Interviewer: What chemical problem does this site pose?

Designer: The target is a bacterial PD-(D/E)XK nuclease domain-containing protein, and the site mixes greasy and aromatic side chains with small polar ones and charges of both signs. A helical minibinder has to cover the greasy parts while accommodating those charges. Every structure and outcome here is computed, and none is confirmed by experiment.

Interviewer: The target sequence is: MSAAKVEIKNSNELISSIVELAKSLGLETREEYNVAKRIWGSNRNIDVILRDPKTSKVLGIECKFQKTPGTIEEKLPATIEDIKAWPMDGIVVYGGEGITANMKSYLVSTGKALEFEELESWFKLYFGLPLN

The starting binder, our first template, is: NNEEIRRTLEKMLRRVEKILRSFEAKRRRRAAGADDEDDAADADDAENDEKIRNLKEHRDQVLRMLATLDEQEAQQ

The two are predicted to dock like this:
């Protein structure tokens, strides 16, 4: 039997859970990192930035949570374009029972989307951390 | 623990490969002329090709992670 799963009920809990996980792996975290645009650009925030203090490798994370089916998918293409413009590698972490099969197929087709349950394994290999 | 990491990566790989096969089948159907050409179809083809590239890159990333896991297990 596996250990009890982390239960994530909203976007803030998803972010907090990612931060807690990253810290447990020895990564530094910053939340709501402002990537301000000059003149007339709206302020842009990255939900979470992770940094490995040993290598200085950095990863930006955008979180998308939807408890029930809704309209978040209309904003996903813009989210992916934003990530392409970031000054570091970026991923989308998505969750919630409202993520439909079509949304998942789209997210996976971007090559940048992960579920929270995949993150511990992915972070260890992405950052080259100890596996145990 | 390494077994759990491997299961996670293999699940990701299966998901990526399934979706990749779906997009590749769509591309083959359009190349064979199954759908009539129009301007909207040309834009869809370019978007479809980008998704195939992204999926292949993601697949290759997961495969490299599996290879890293194999190397670390061999050194233990």
């Amino acid at each position: 039997m596996s250990a009890a799963k982390v239960e994530i009920k909203n976007s803030n809990e998803l972010i907090s859970s990612i931060v807690e996980l990253a810290k447990s792996l020895g990564l530094e975290t910053r939340e709501e990192y402002n990537v301000a645009k000059r003149i007339w650009g709206s302020n842009r925030n990255i939900d979470v930035i992770l940094r490995d203090p040993k290598t200085s490798k950095v990863l930006g994370i955008e979180c998308k949570f939807q408890k029930t089916p809704g309209t978040i998918e209309e904003k996903l293409p813009a989210t992916i374009e934003d990530i392409k413009a970031w000054p570091m590698d970026g991923i989308v972490v998505y969750g919630g029972e409202g993520i439909t099969a079509n949304m998942k197929s789209y997210l996976v087709s971007t090559g940048k989307a992960l579920e929270f349950e995949e993150l511990e394994s992915w972070f260890k290999l992405y950052f080259g951390l100890p596996l145990n | 623990n390494n077994e759990e990491i491997r299961r996670t990566l293999e699940k990701m790989l299966r998901r990526v490969e399934k979706i990749l096969r779906s997009f590749e089948a769509k591309r083959r159907r359009r190349a064979a002329g199954a759908d009539d050409e129009d301007d909207a179809a040309d834009a869809d083809d370019a978007e479809n090709d980008e998704k195939i590239r992204n999926l292949k890159e993601h697949r290759d990333q997961v495969l490299r992670m599996l290879a890293t896991l194999d190397e670390q297990e061999a050194q233990q």

What is the expected outcome of alanine in place of both Arg15 and Leu55, on the binder's first and second helices?

Designer: Binding is likely far weaker. In the template, both touch the target's Val108, while Arg15 also pairs with its Glu118 and Leu55 meets its Ser109. The candidate has no reliably modelled placement. Trimming both side chains probably removes too much contact, though their shares cannot be separated.

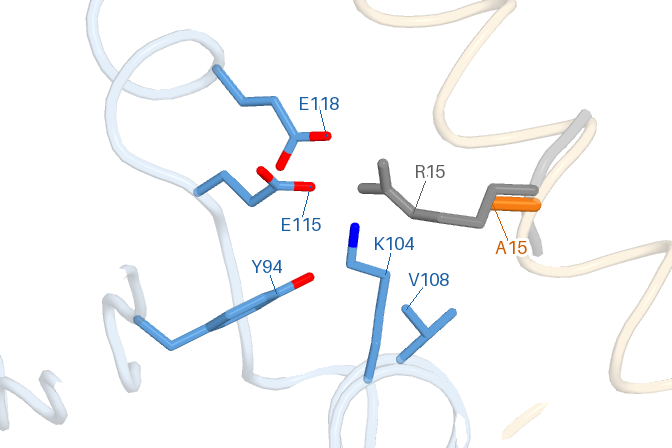
Alanine in place of Arg15 near target Val108, Glu115 and Glu118, with the old side chain gray, the new one orange and target residues blue. Throughout, dashed lines are the polar contacts of just the one model drawn; the text counts only contacts that most of the models share.

Interviewer: Does lysine in place of Arg15 impair binding?

Designer: No, it is predicted to improve it. Lysine keeps the contact with the target's Val108 and the salt bridge to Glu118, and adds another to Glu115. Its flexible chain seems to put the positive charge within reach of both acids. This candidate becomes the template.

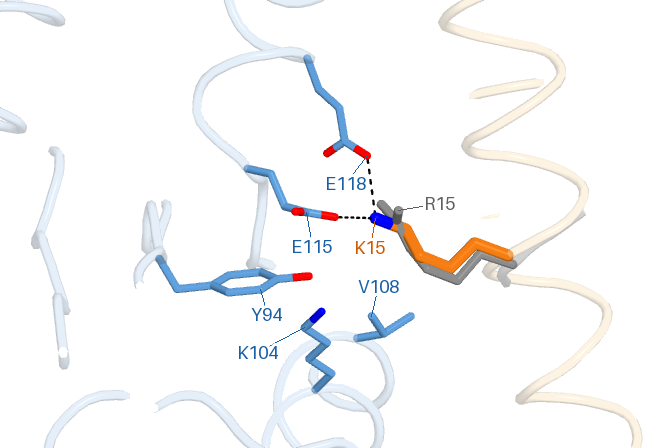
Lysine in place of Arg15, with target Val108, Glu115 and Glu118.

Interviewer: Does methionine in place of Ile19, on the first helix, make the binder stick better?

Designer: No, predicted binding is much worse. Isoleucine rests on the target's Val108, and methionine reaches its Ser105 and Ser109 too, while the binder's Lys51 loses target Tyr106. A more flexible chain may cost more to hold still, but the contacts alone do not explain so large a drop.

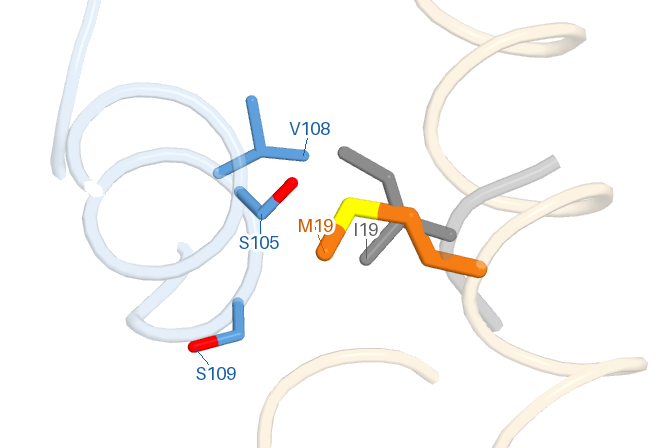
Methionine in place of Ile19, with target Ser105, Val108 and Ser109.

Interviewer: What is expected from phenylalanine in place of Asn2 and threonine in place of Val16, both on the first helix?

Designer: Binding is likely improved. Asparagine only grazes the target's Leu131 and Asn132, whereas phenylalanine settles against Leu131, a natural hydrophobic partner. Threonine, like valine, just brushes target Val108. The binder's Met12 also gains target Trp122, and its His58 gains a hydrogen bond to the backbone of target Gly111. Neither replacement can take sole credit, and both enter the template.

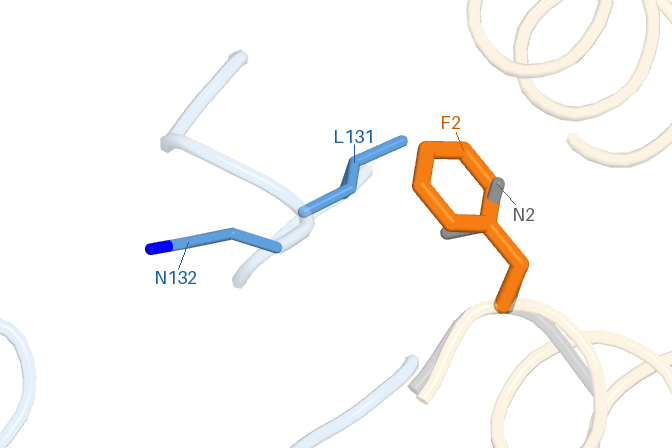
Phenylalanine in place of Asn2, with target Leu131 and Asn132.

Interviewer: Is binding impaired by isoleucine in place of Lys51, on the second helix, with asparagine in place of Gln76, at the tail?

Designer: Yes, it is predicted to weaken. Lysine lies along the target's Tyr106 and Ser109, but isoleucine only skims Ser109, and the binder's Asn54 loses target Thr110. The tail goes from no steady contact to a faint one with target Asn132. Lost reach at position 51 is plausible, though this pair cannot establish it.

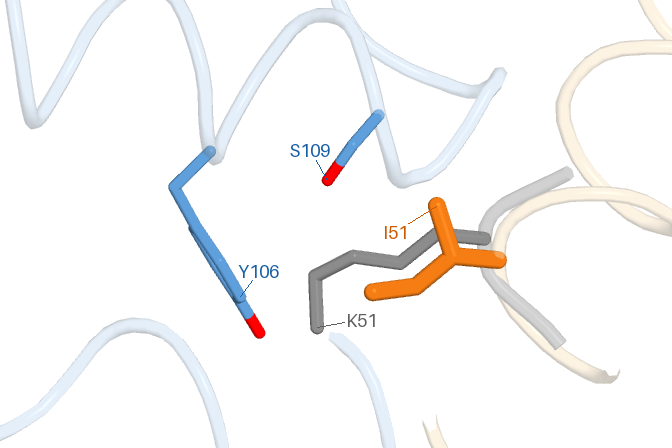
Isoleucine in place of Lys51, with target Tyr106 and Ser109.

Interviewer: Does asparagine in place of Leu55 tighten binding?

Designer: No, the prediction is worse. Asparagine keeps contact with the target's Ser109 and hydrogen bonds to its backbone, but gives up leucine's contact with Val108. The binder's Lys15 also loses Val108, and its Asn54 loses target Thr110. A new hydrogen bond apparently cannot repay the lost hydrophobic packing.

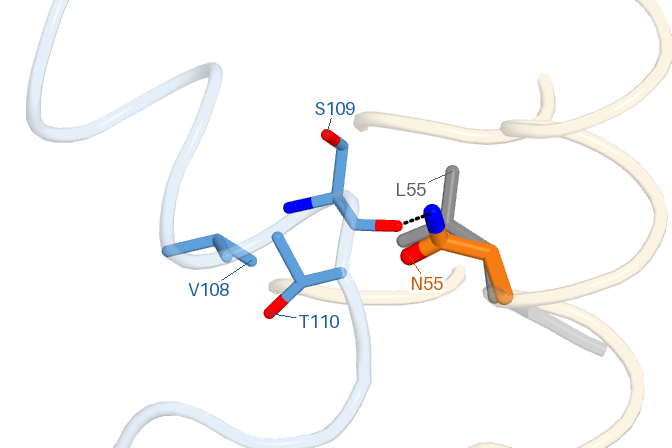
Asparagine in place of Leu55, with target Val108, Ser109 and Thr110.

Interviewer: How should valine in place of Ile5, on the first helix, and glutamate in place of His58, on the second, compare with the template?

Designer: Binding is likely much poorer. The shorter valine keeps the target's Ser121 but loses Leu131. Glutamate hardly reaches target Gly111 and, being ordinarily unable to donate a hydrogen bond, may be a poor substitute for histidine at that backbone. The binder's Met12 and Met65 also lose target Trp122 and Tyr126, respectively. Either replacement, or both, could be responsible.

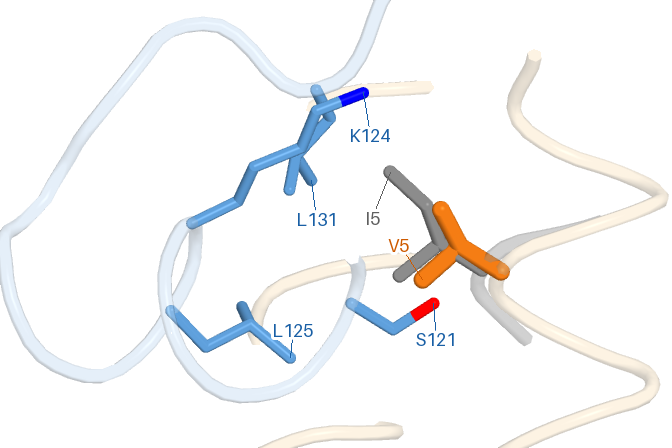
Valine in place of Ile5, with target Ser121, Leu125 and Leu131.

Interviewer: Do tyrosine in place of Asn54 and valine in place of Met65, both on the second helix, harm binding?

Designer: Yes, severely, in the prediction. In the template, Asn54 sits against the target's Thr110, and Met65 spans its Trp122, Leu125 and Tyr126. The candidate cannot be placed with confidence, so its contacts are unknown. Valine may be too short for that hydrophobic patch, and tyrosine may be too bulky for its spot.

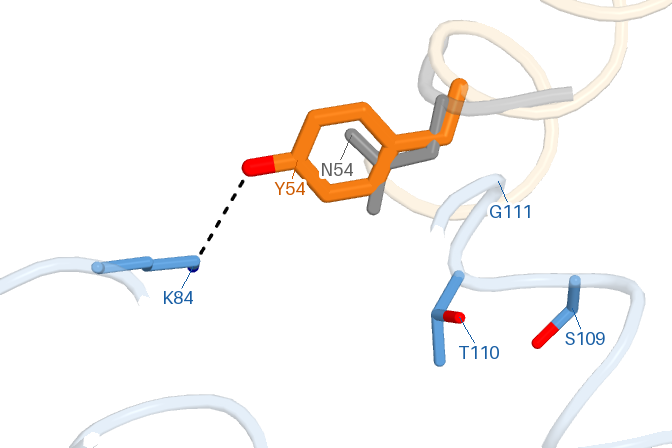
Tyrosine in place of Asn54, with target Lys84, Ser109, Thr110 and Gly111.

Interviewer: On that same helix, do threonine in place of His58 and lysine in place of Gln61 help?

Designer: No, predicted binding stays roughly where it is. Threonine loses the hydrogen bond and most contact with the target's Gly111, and lysine drops glutamine's faint contacts with Trp122 and Tyr126. The binder's Met65 loses Tyr126 too, but its Asn54 gains a hydrogen bond to the backbone of target Ser109, which may compensate. His58 does not look indispensable, though the template keeps it.

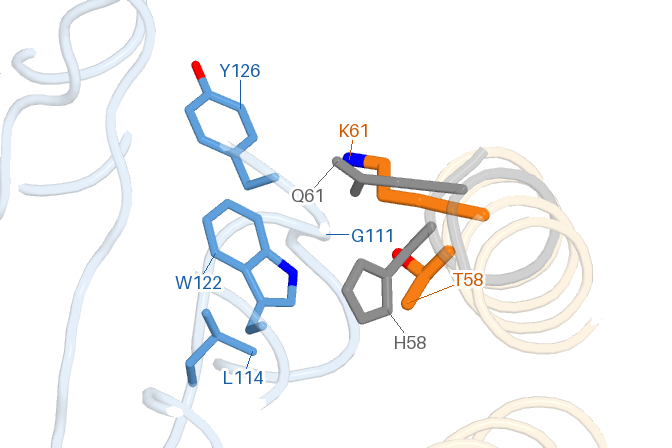
Threonine in place of His58 and lysine in place of Gln61, with target Gly111, Trp122 and Tyr126.

Interviewer: What is the forecast for isoleucine in place of Lys51 alone?

Designer: Binding is likely impaired, so this replacement can account for the earlier setback without the tail change. Again the target's Tyr106 is lost and Ser109 only skimmed. The binder's Leu9 and Phe23 also lose target Leu125 and Ser109, although its Met12 gains target Leu114. A long, unbranched stem appears to suit this spot better than a short, branched one.

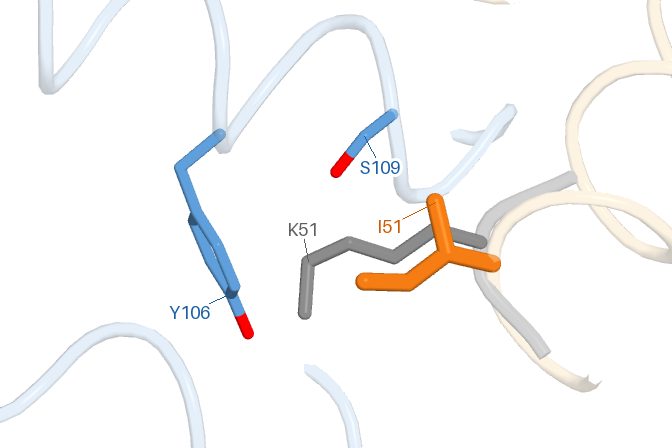
Isoleucine in place of Lys51, with target Tyr106 and Ser109.

Interviewer: Does arginine in place of Gln72, late in the second helix, weaken binding?

Designer: No, binding is predicted to remain intact. Both residues lean on the target's Leu131, and arginine adds a hydrogen bond to the backbone of Leu129. At the interface's edge, water probably competes well for that bond. The template keeps glutamine.

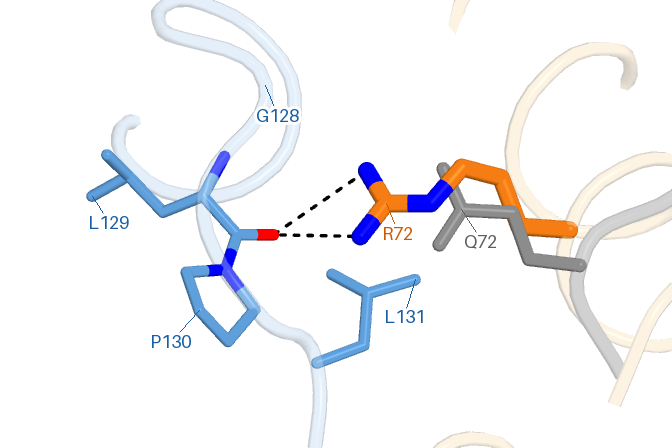
Arginine in place of Gln72, with target Leu129 and Leu131.

Interviewer: Does the binder hold better with alanine in place of Ile5 and glutamate in place of Lys15?

Designer: No, it is expected to bind worse. Alanine retains only a trace of isoleucine's contacts with the target's Ser121 and Leu131. Glutamate finds a salt bridge to target Lys104, but loses Val108 and both of lysine's bridges, and puts a negative charge beside Glu118. Repulsion and lost packing could both contribute, and scattered gains elsewhere do not make up the difference.

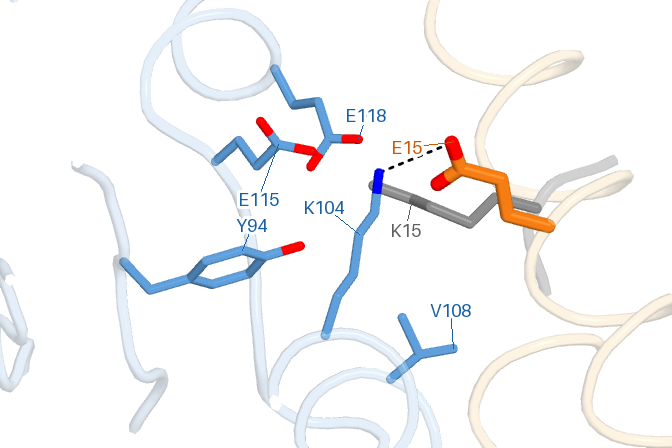
Glutamate in place of Lys15, with target Lys104, Val108, Glu115 and Glu118.

Interviewer: What should come of phenylalanine in place of Leu9, on the first helix, with isoleucine in place of Leu55?

Designer: Binding is likely weaker. Phenylalanine keeps leucine's contact with the target's Leu125 and adds Ser121 and Trp122, while the binder's Thr68 loses Leu125. Isoleucine keeps target Ser109 but loses Val108, as asparagine does there. That recurring loss suggests leucine's shape matters at position 55, although the ring could also be disturbing the fit.

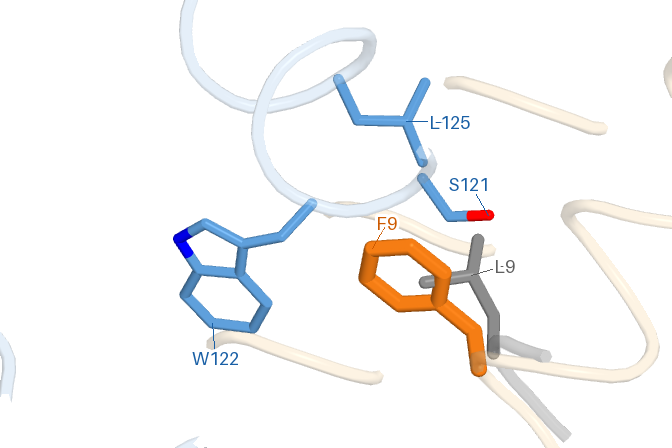
Phenylalanine in place of Leu9, with target Ser121, Trp122 and Leu125.

Interviewer: Does leucine in place of Ile19 impair binding?

Designer: No, the prediction is about level, and isoleucine stays. In this template it touches the target's Ser105 and Val108, and leucine adds Ser109, while some contacts slip elsewhere, including binder Lys51 with target Tyr106. Methionine shows that same loss and the same three partners in the earlier template, so those contacts cannot explain its poor showing. A compact, branched side chain may simply fit better.

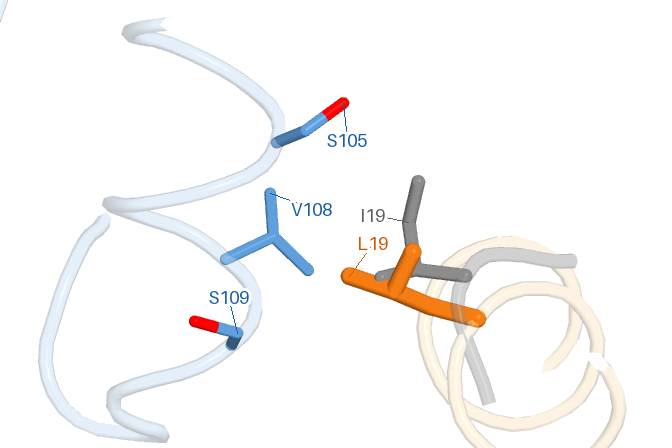
Leucine in place of Ile19, with target Ser105, Val108 and Ser109.

Interviewer: Does asparagine in place of Gln76 help by itself?

Designer: No, expected binding is essentially unchanged, and glutamine stays. Neither amide holds a steady contact with the target, which fits position 51 being the trouble in the earlier pair.

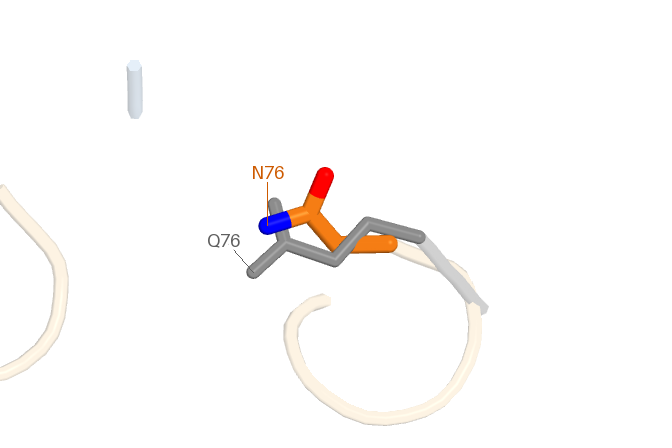
Asparagine in place of Gln76, with no target residue near enough to be drawn.

Interviewer: What is expected from tyrosine in place of Asn54 alone?

Designer: Binding is likely impaired. Tyrosine trades asparagine's contact with the target's Thr110 for packing and a hydrogen bond with Lys84, apparently a poor exchange. The drop is smaller than when valine also replaces Met65, suggesting that valine adds damage in that pair.

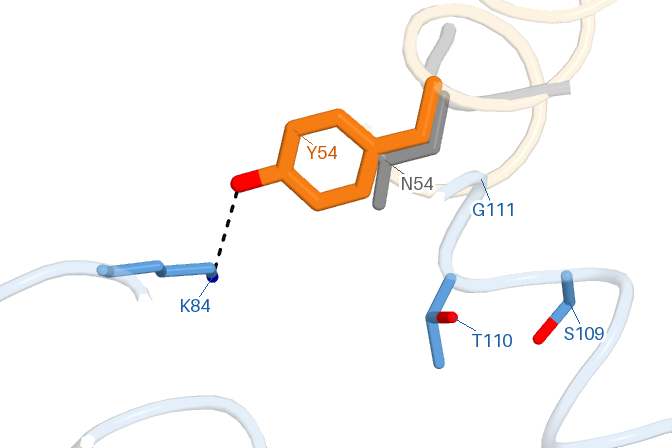
Tyrosine in place of Asn54, with target Lys84 and Thr110.

Interviewer: Does glycine in place of Glu50, on the second helix, hurt binding?

Designer: No, modelled binding holds about steady. The salt bridge to the target's Lys84 disappears, and glycine makes no lasting contact. An exposed ion pair may earn little, since water stabilizes both charges when they are apart. With nothing gained, glutamate stays.

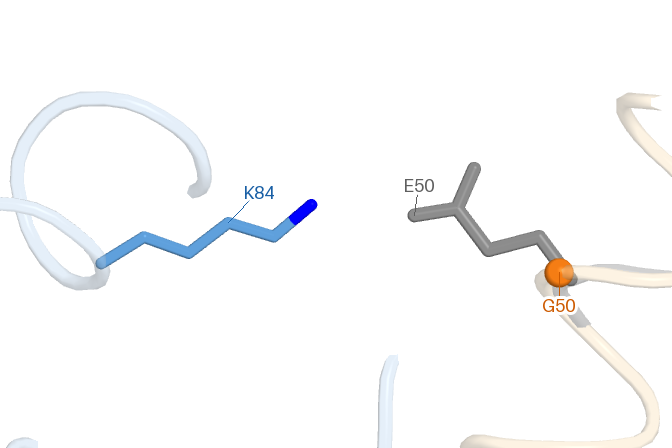
Glycine in place of Glu50, with target Lys84.

Interviewer: Do leucine in place of Lys11, on the first helix, and arginine in place of Lys51 improve binding?

Designer: No, predicted binding is much the same, so the template stands. Position 11 has no steady target contact either way. Arginine keeps the target's Ser109 but loses Tyr106. Since isoleucine loses Tyr106 too and fares worse, the useful feature may be reach to Ser109 or positive charge, more than the tyrosine contact.

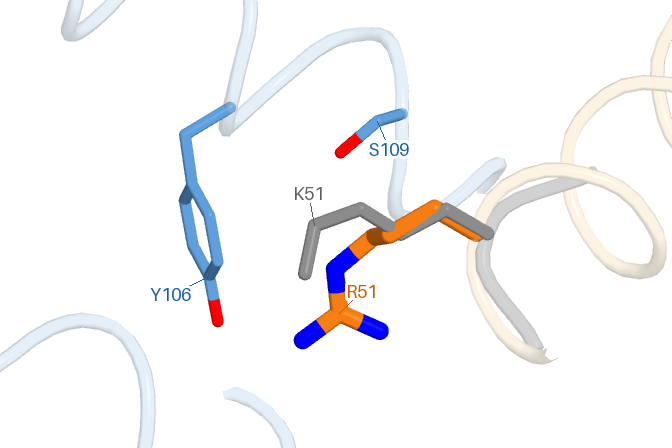
Arginine in place of Lys51, with target Tyr106 and Ser109.

Interviewer: And the outlook for arginine in place of Lys11?

Designer: Binding is likely comparable, and lysine stays. Neither side chain engages the target steadily, so exchanging one positive group for another probably changes little.

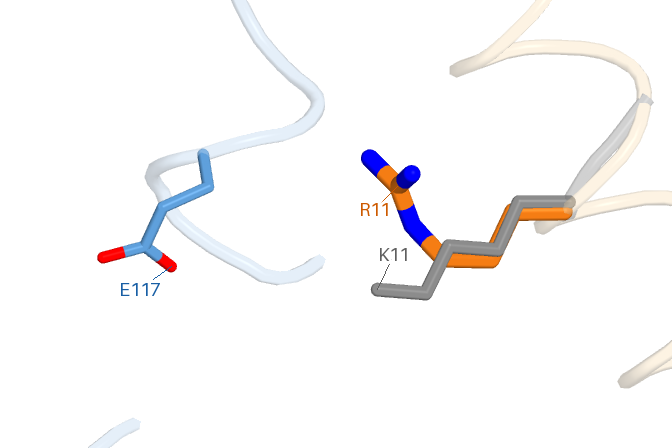
Arginine in place of Lys11, with target Glu117.

Interviewer: Which design comes out best overall?

Designer: The one with phenylalanine in place of Asn2, lysine in place of Arg15 and threonine in place of Val16. It is predicted to bind far better than the start, with a confidently modelled interface.

Its sequence is: NFEEIRRTLEKMLRKTEKILRSFEAKRRRRAAGADDEDDAADADDAENDEKIRNLKEHRDQVLRMLATLDEQEAQQ

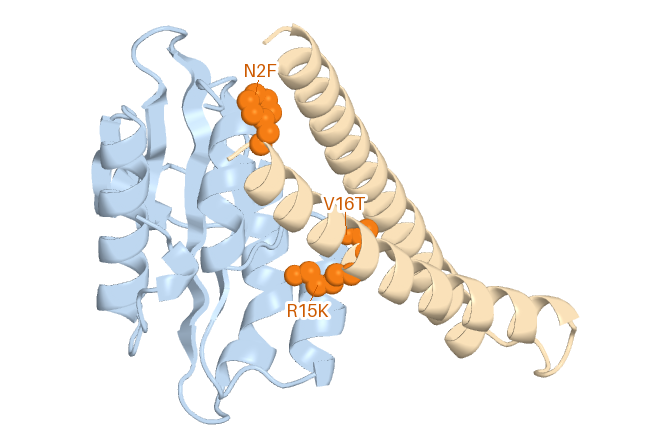
The whole final complex, with the target pale blue, the binder pale orange and side chains that differ from the start as orange spheres.

Interviewer: So what does this target want from a binder?

Designer: The predictions favor hydrophobic cover on two patches. Around the target's Val108 and Ser109, that means leucine at binder position 55 and isoleucine or leucine at 19. Across the target's Trp122, Leu125, Tyr126 and Leu131, the best design uses Phe2, Ile5, Leu9, Met12 and Met65, though none of these is tested in isolation.

They also favor lysine at binder position 15, pairing with target Glu115 and Glu118, a long, positive side chain at 51, and asparagine over tyrosine at 54. Binder positions 11, 50, 72 and 76 tolerate the replacements tried.

The predictions argue against methionine at 19, isoleucine at 51 and asparagine at 55. On evidence from paired replacements only, they also discourage glutamate at 15 or 58 and shorter side chains at 5 or 65. Throughout, an extra hydrogen bond is a poor reason to give up packing that already fits.